Mutations in a nanobody against a bacterial endonuclease

The starting design was a nanobody that sat with all three CDR loops against a strand of a bacterial endonuclease and the helices nearby. Every structure and binding outcome here was computed, and nothing was measured.

Target: MFHVYILESLKDKSQYVGFTQNLDLRLNYHNNKKVKSTKSKTPWKIIYTEKFDTRIEARSKEKYLKSATGRKFRKNLFRNSGD

Starting design: QVQLVESGGGLVQAGGSLRLSCAASGRTDSLYFRAWFRRAPGKEREFVAAISWLQGYTYYTDSVKGRFTISRDHAKNTVSLQMNSLRPEDTAVYYCAASPTESARPENVDSWGQGTRVTVSA

Residues are numbered sequentially along each chain, not by an antibody scheme. The target strand ran from W44 to K51. In CDR1, D29 formed a salt bridge with target K51, and F33 lay against target I46 and I47. CDR2 gathered around target K45, with its Q55 hydrogen bonding to the strand's backbone. In CDR3, P100 paired backbones with target T49, and R105 reached target N76.

Y32R+L54Y+Y57F, applied to this binder, was predicted to yield a far looser one, with no reliable placement on the target. Binder Y32 and L54 had both touched target L23, and Y57 had rested on target L10 and K45. Charge and bulk beside the leucine may have been unwelcome, but no single mutation could be blamed.

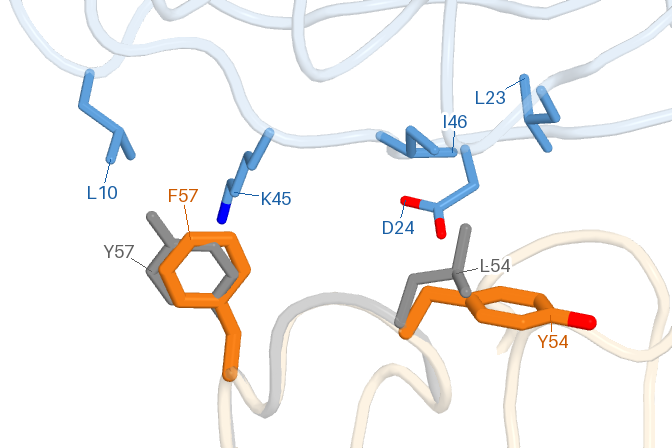
Y57F and L54Y laid onto the earlier pose near target L10, L23 and K45, with old side chains gray, new ones orange and target residues blue. Here and below, any dashes link polar atoms that lie close in one sampled model; the text counts only contacts that most of the models share.

For the D29E+Y32E+Y59W mutant, predicted binding deteriorated sharply, and the model found no convincing complex. The mutations altered the salt bridge partner of target K51, put an acid by target L23, and removed the hydroxyl that had bonded to target K45.

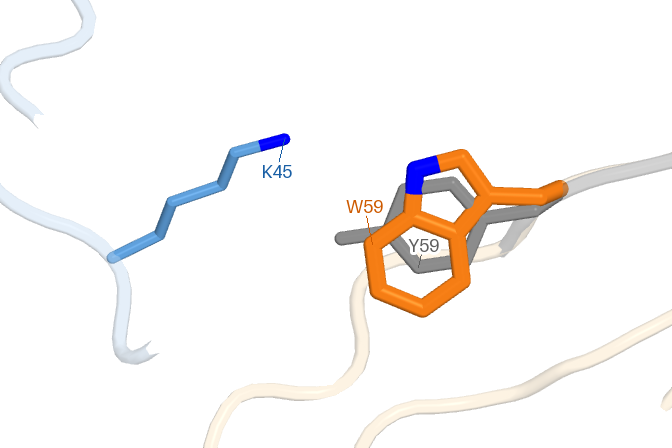
Y59W laid onto the earlier pose beside target K45.

The S30D+L54Q+S103N+R105Y mutant was computed to bind far less tightly than the start. Binder S30 had touched target K51, L54 had covered target L23, and R105 had bonded to the backbone of target N76. The mutant's position was too uncertain to show which loss mattered.

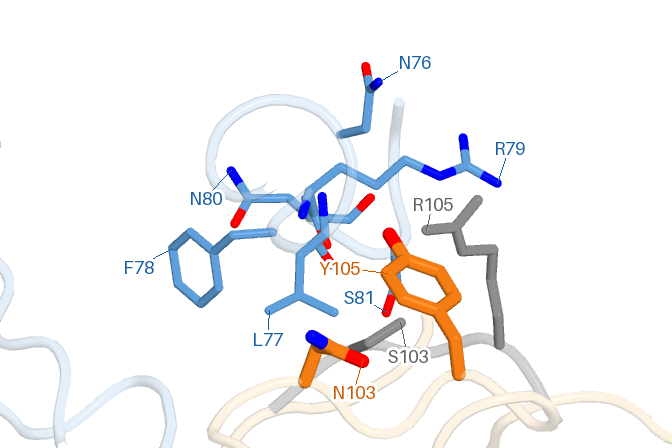
R105Y and S103N laid onto the earlier pose near target N76, L77 and N80.

Introducing D29E alone gave no real shift in predicted binding, and it was not kept. The salt bridge to target K51 disappeared, but binder S30 gained a hydrogen bond to that lysine, and binder R27 no longer held a like charge near it. The bridge seemed dispensable, which pointed to Y32E, Y59W or the combination in the earlier loss.

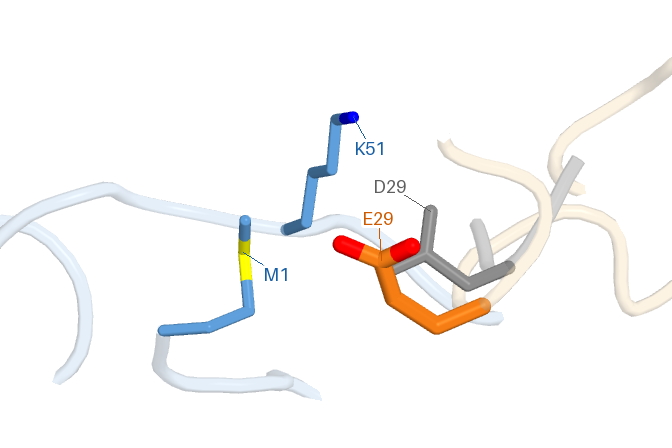
D29E with target M1 and K51.

Adding E102F made modelled binding much weaker and left no trustworthy pose. Binder E102 had lain against target I47 and F78 and formed a salt bridge with target K45, though close to the like charge of target E8. Despite the hydrophobic neighbors, the ring may have been too large.

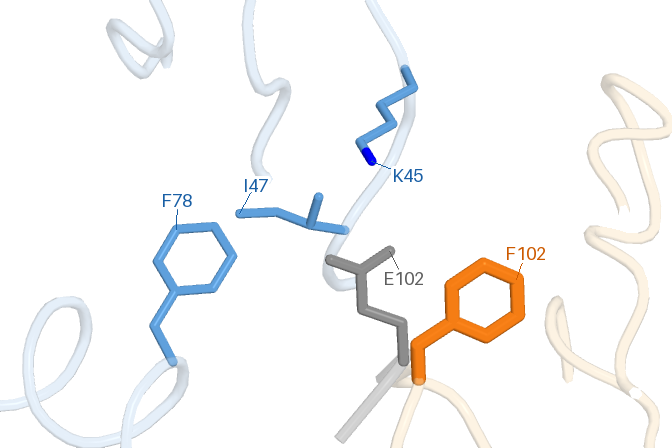
E102F with target K45, I47 and F78.

P100N+T101A+E102V+N108H, applied to CDR3, yielded a tighter predicted binder and became the best design so far. Binder V102 gave up the salt bridge, kept the packing on target I47 and F78, and gained a backbone hydrogen bond with I47. Binder A101 lost the threonine's hydrogen bond but settled against target Y48 and L77, H108 also met L77, and N100 kept the pairing with target T49. A compact nonpolar residue at 102 plausibly fitted better than an acid or a ring, although it was not tested alone.

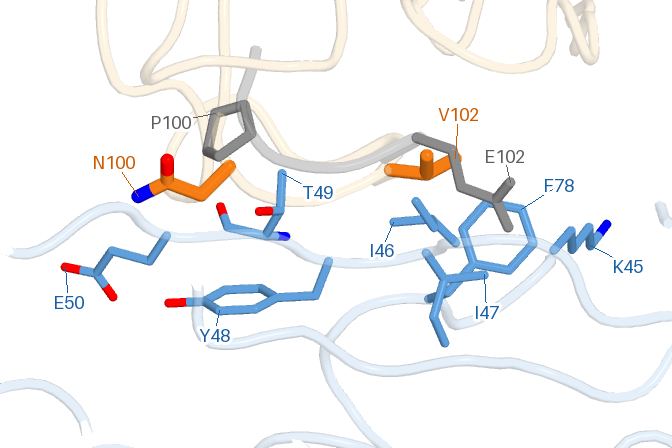
E102V and P100N with target I47, Y48, T49 and F78.

For R27Y+N100R+S103N, predicted binding stayed about level with the best design so far, so the mutant was set aside. Binder R100 made a salt bridge with target E50 and Y27 met target K51, while N103 traded a hydrogen bond to target L77 for contact with target N80. The new contacts brought no net benefit.

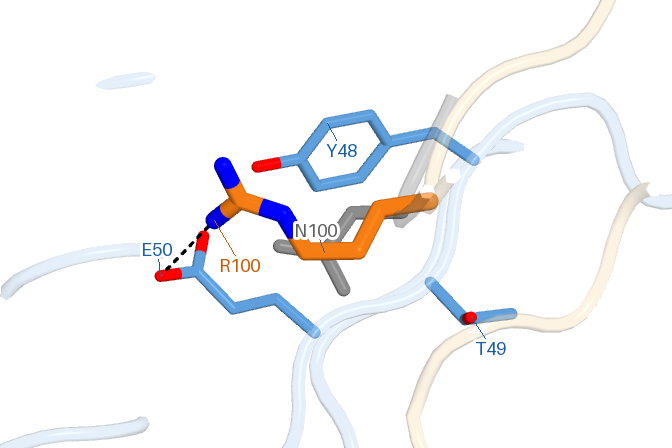
N100R with target Y48, T49 and E50.

The A104R+R105Q+D110N mutant was predicted to bind more tightly and was carried forward. Binder R105 had sat near the like charge of target R79, whereas neutral Q105 only brushed that loop. Binder R104 gained contact with target N80, and position 110 made no lasting contact before or after. Moving the positive charge along by one residue may have eased repulsion.

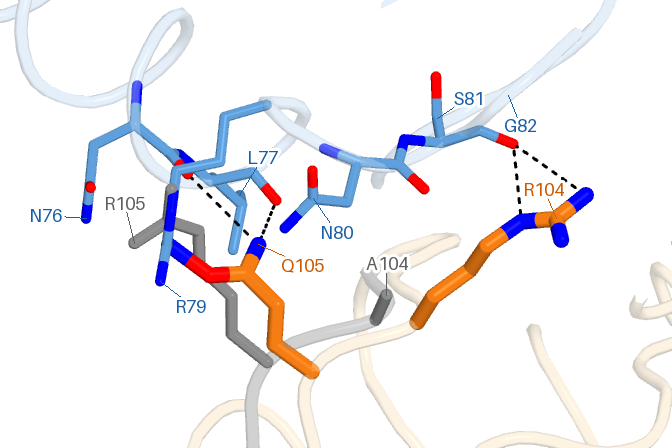
R105Q and A104R with target N76, R79 and N80.

Introducing S30D+Y32H+S52N gave an improvement in computed binding, and all three were kept. In CDR2, N52 hydrogen bonded to the backbone of target I46, which the shorter serine had not engaged. In CDR1, the backbone of D30 bonded to target T49, and H32 stayed against that residue. The added bonds along the strand were a likely reason, though the credit could not be divided.

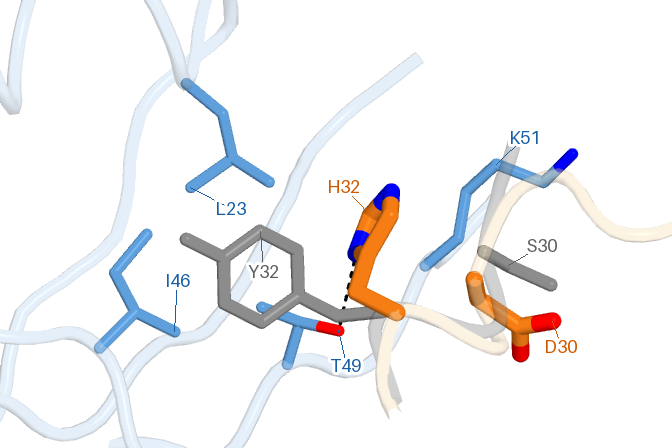
Y32H and S30D with target L23, T49 and K51.

Adding Q55F+Y57W+R104T+H108M made predicted binding far weaker. Both new CDR2 rings lay on target L27 and I46, but the bonds from binder Q55 to the backbone of target W44 and I46 were gone, as were side-chain hydrogen bonds from binder N52, Y59 and N100. Binder T104 bonded to target L77, and M108 shifted to target F73. Hydrophobic contact apparently could not replace the polar network.

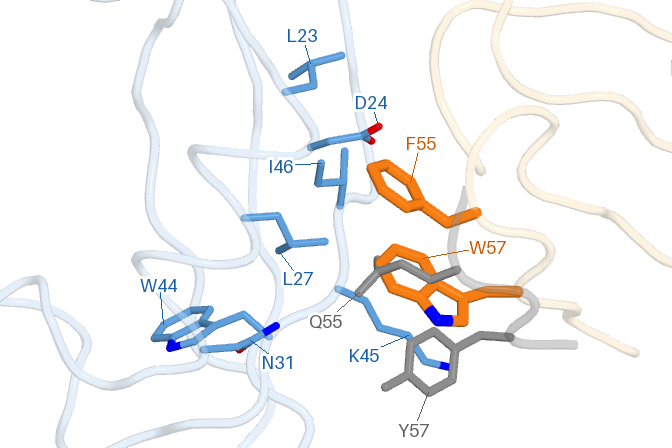
Q55F and Y57W with target L27, W44, K45 and I46.

A101I+V102I+Q105F, applied to the best design so far, yielded a looser binder in the model. The isoleucines kept the old contacts, and I101 also reached target F78. However, F105 lost the bonds that Q105 had by then formed to the backbone of target N76 and L77, and binder R104 lost its bond to target N80. Those losses, or crowding by the larger side chains, may have outweighed the added packing.

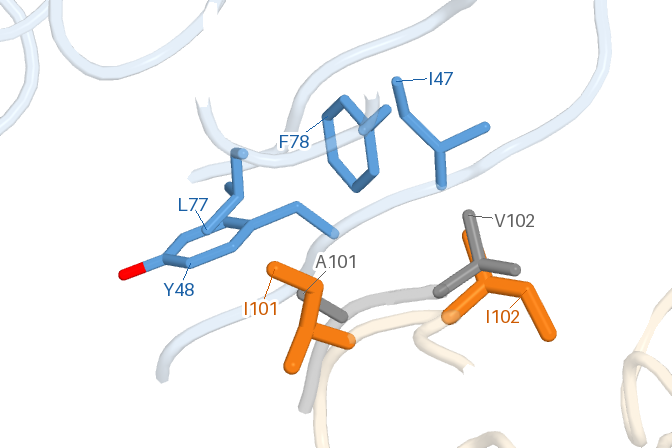
A101I and V102I with target I47, Y48, L77 and F78.

For the W53L mutant, predicted binding improved, and the mutation was kept. Neither residue at this CDR2 position held a steady contact with the target, so the contacts did not explain the gain. Elsewhere, binder Q105 switched its hydrogen bonding to the backbone of target R79, and binder R104 lost a bond to target G82.

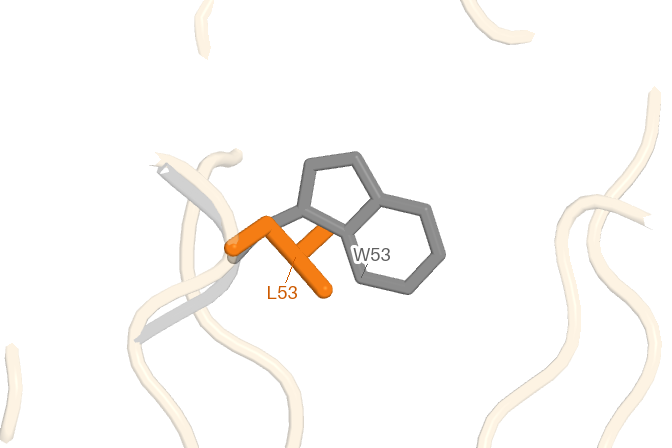
W53L, with no target residue close enough to be drawn.

The N100P mutant, which restored the original proline, was computed to bind less tightly. Backbone pairing with target T49 survived, but the bond from the asparagine side chain to the T49 backbone was lost. Proline cannot donate a hydrogen bond, which probably accounted for the difference.

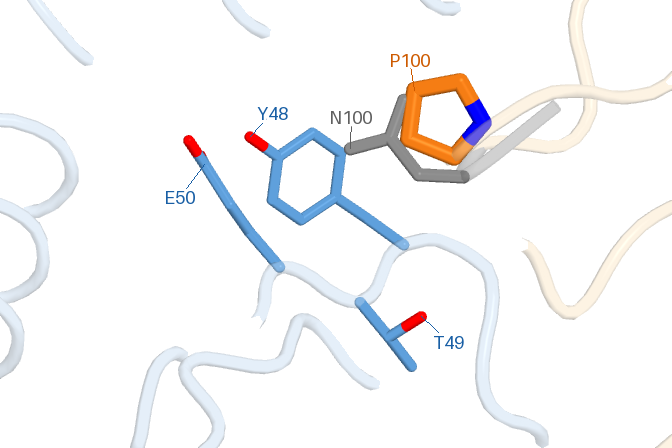
N100P with target Y48, T49 and E50.

Introducing D30H+Q55Y+S103G brought a steep decline in predicted binding, with no dependable pose. It replaced binder D30 beside target K51, the Q55 amide that bonded to the target strand, and the S103 hydroxyl that bonded to the backbone of target L77. Any of these could have contributed.

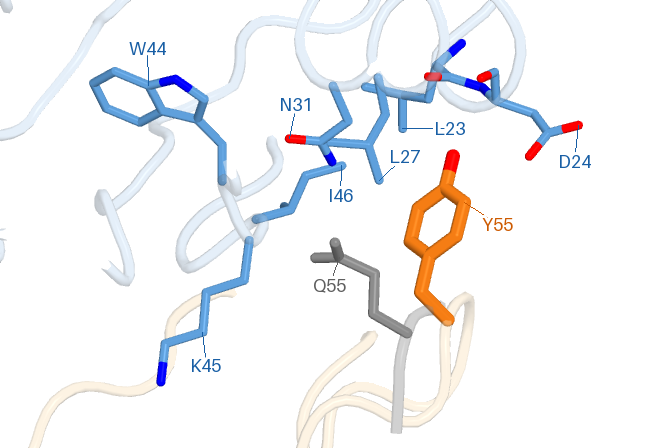
Q55Y with target L27, W44, K45 and I46.

Adding F33I+Q55G+A101W made expected binding much weaker, and the binder could not be placed with confidence. Binder F33 had spanned target I46, I47 and Y48, and A101 had fitted against target Y48 and L77. Tryptophan may have overfilled that space, while glycine removed the side-chain bonds at 55.

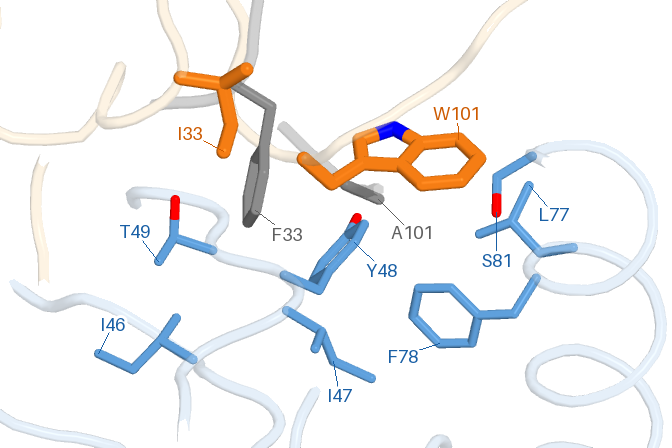
A101W and F33I with target I46, I47, Y48 and L77.

D29S+S103E+R104G, applied to the same design, yielded a far looser predicted binder. Binder E103 still touched target L77 but lacked the serine's hydrogen bond, G104 only grazed target N80, and Q105 lost its bond to target R79. Binder D29 had made little contact, so the loosened hold of CDR3 was the likelier cause.

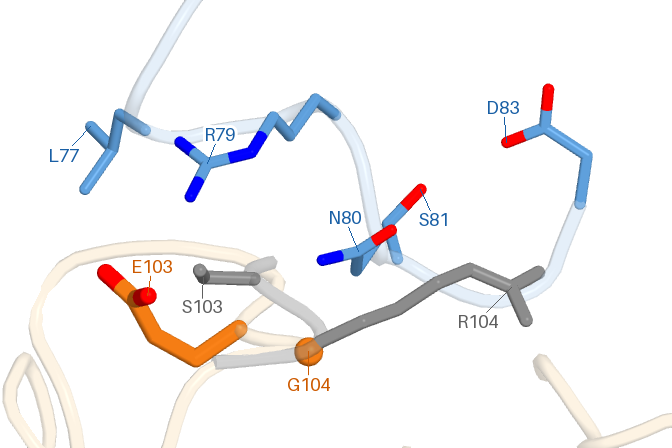
R104G and S103E with target L77, R79 and N80.

For the F33H mutant, modelled binding deteriorated. Histidine gained a hydrogen bond to the backbone of target I46 and still touched I46 and I47, but lost contact with target Y48, which binder N100 picked up. This nonpolar patch seemed to suit a phenyl ring better than a polar one.

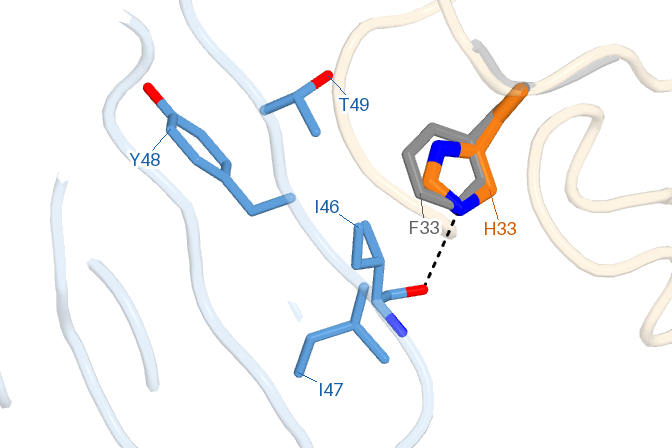
F33H with target I46, I47 and Y48.

The best design overall was the one obtained with W53L, carrying S30D+Y32H+S52N+W53L+P100N+T101A+E102V+A104R+R105Q+N108H+D110N. It was predicted to bind far better than the start, with a confidently modelled interface.

Final design: QVQLVESGGGLVQAGGSLRLSCAASGRTDDLHFRAWFRRAPGKEREFVAAINLLQGYTYYTDSVKGRFTISRDHAKNTVSLQMNSLRPEDTAVYYCAASNAVSRQPEHVNSWGQGTRVTVSA

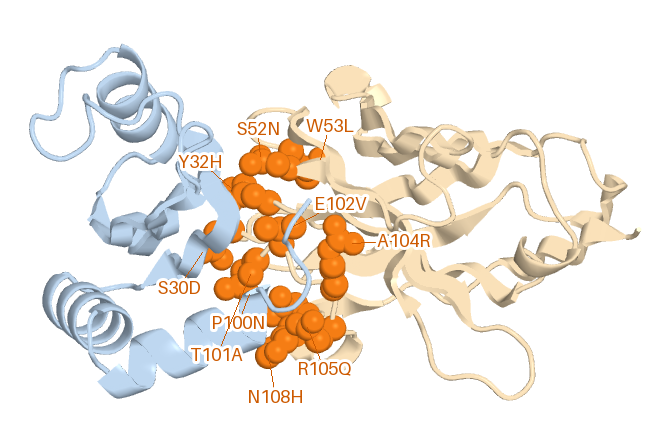
The whole final complex, with the target pale blue, the binder pale orange and side chains that differ from the start as orange spheres.

Overall, the predictions favored a binder that hydrogen bonded to the backbone of the target strand from W44 to T49 and covered the hydrophobic residues on and beside it. The bonds came from amide side chains at binder positions 52, 55 and 100 and from the backbone at 100 and 102. The cover came from phenylalanine at 33 and compact nonpolar residues at 101 and 102, facing target I47, Y48, L77 and F78. Binder Y57 and Y59 flanked target K45, while S103, R104 and Q105 supplied polar side chains for the target backbone from L77 to N80. Single mutations supported F33, L53 and N100 most directly, and the rest leaned largely on contacts and combined changes.

The predictions disfavored extra bulk at binder positions 101 and 102, a polar ring at 33, and combinations that removed Q55 or the hydrogen bond donors at 103 to 105. Salt bridges appeared to count for less than close fit and hydrogen bonds to the target's backbone.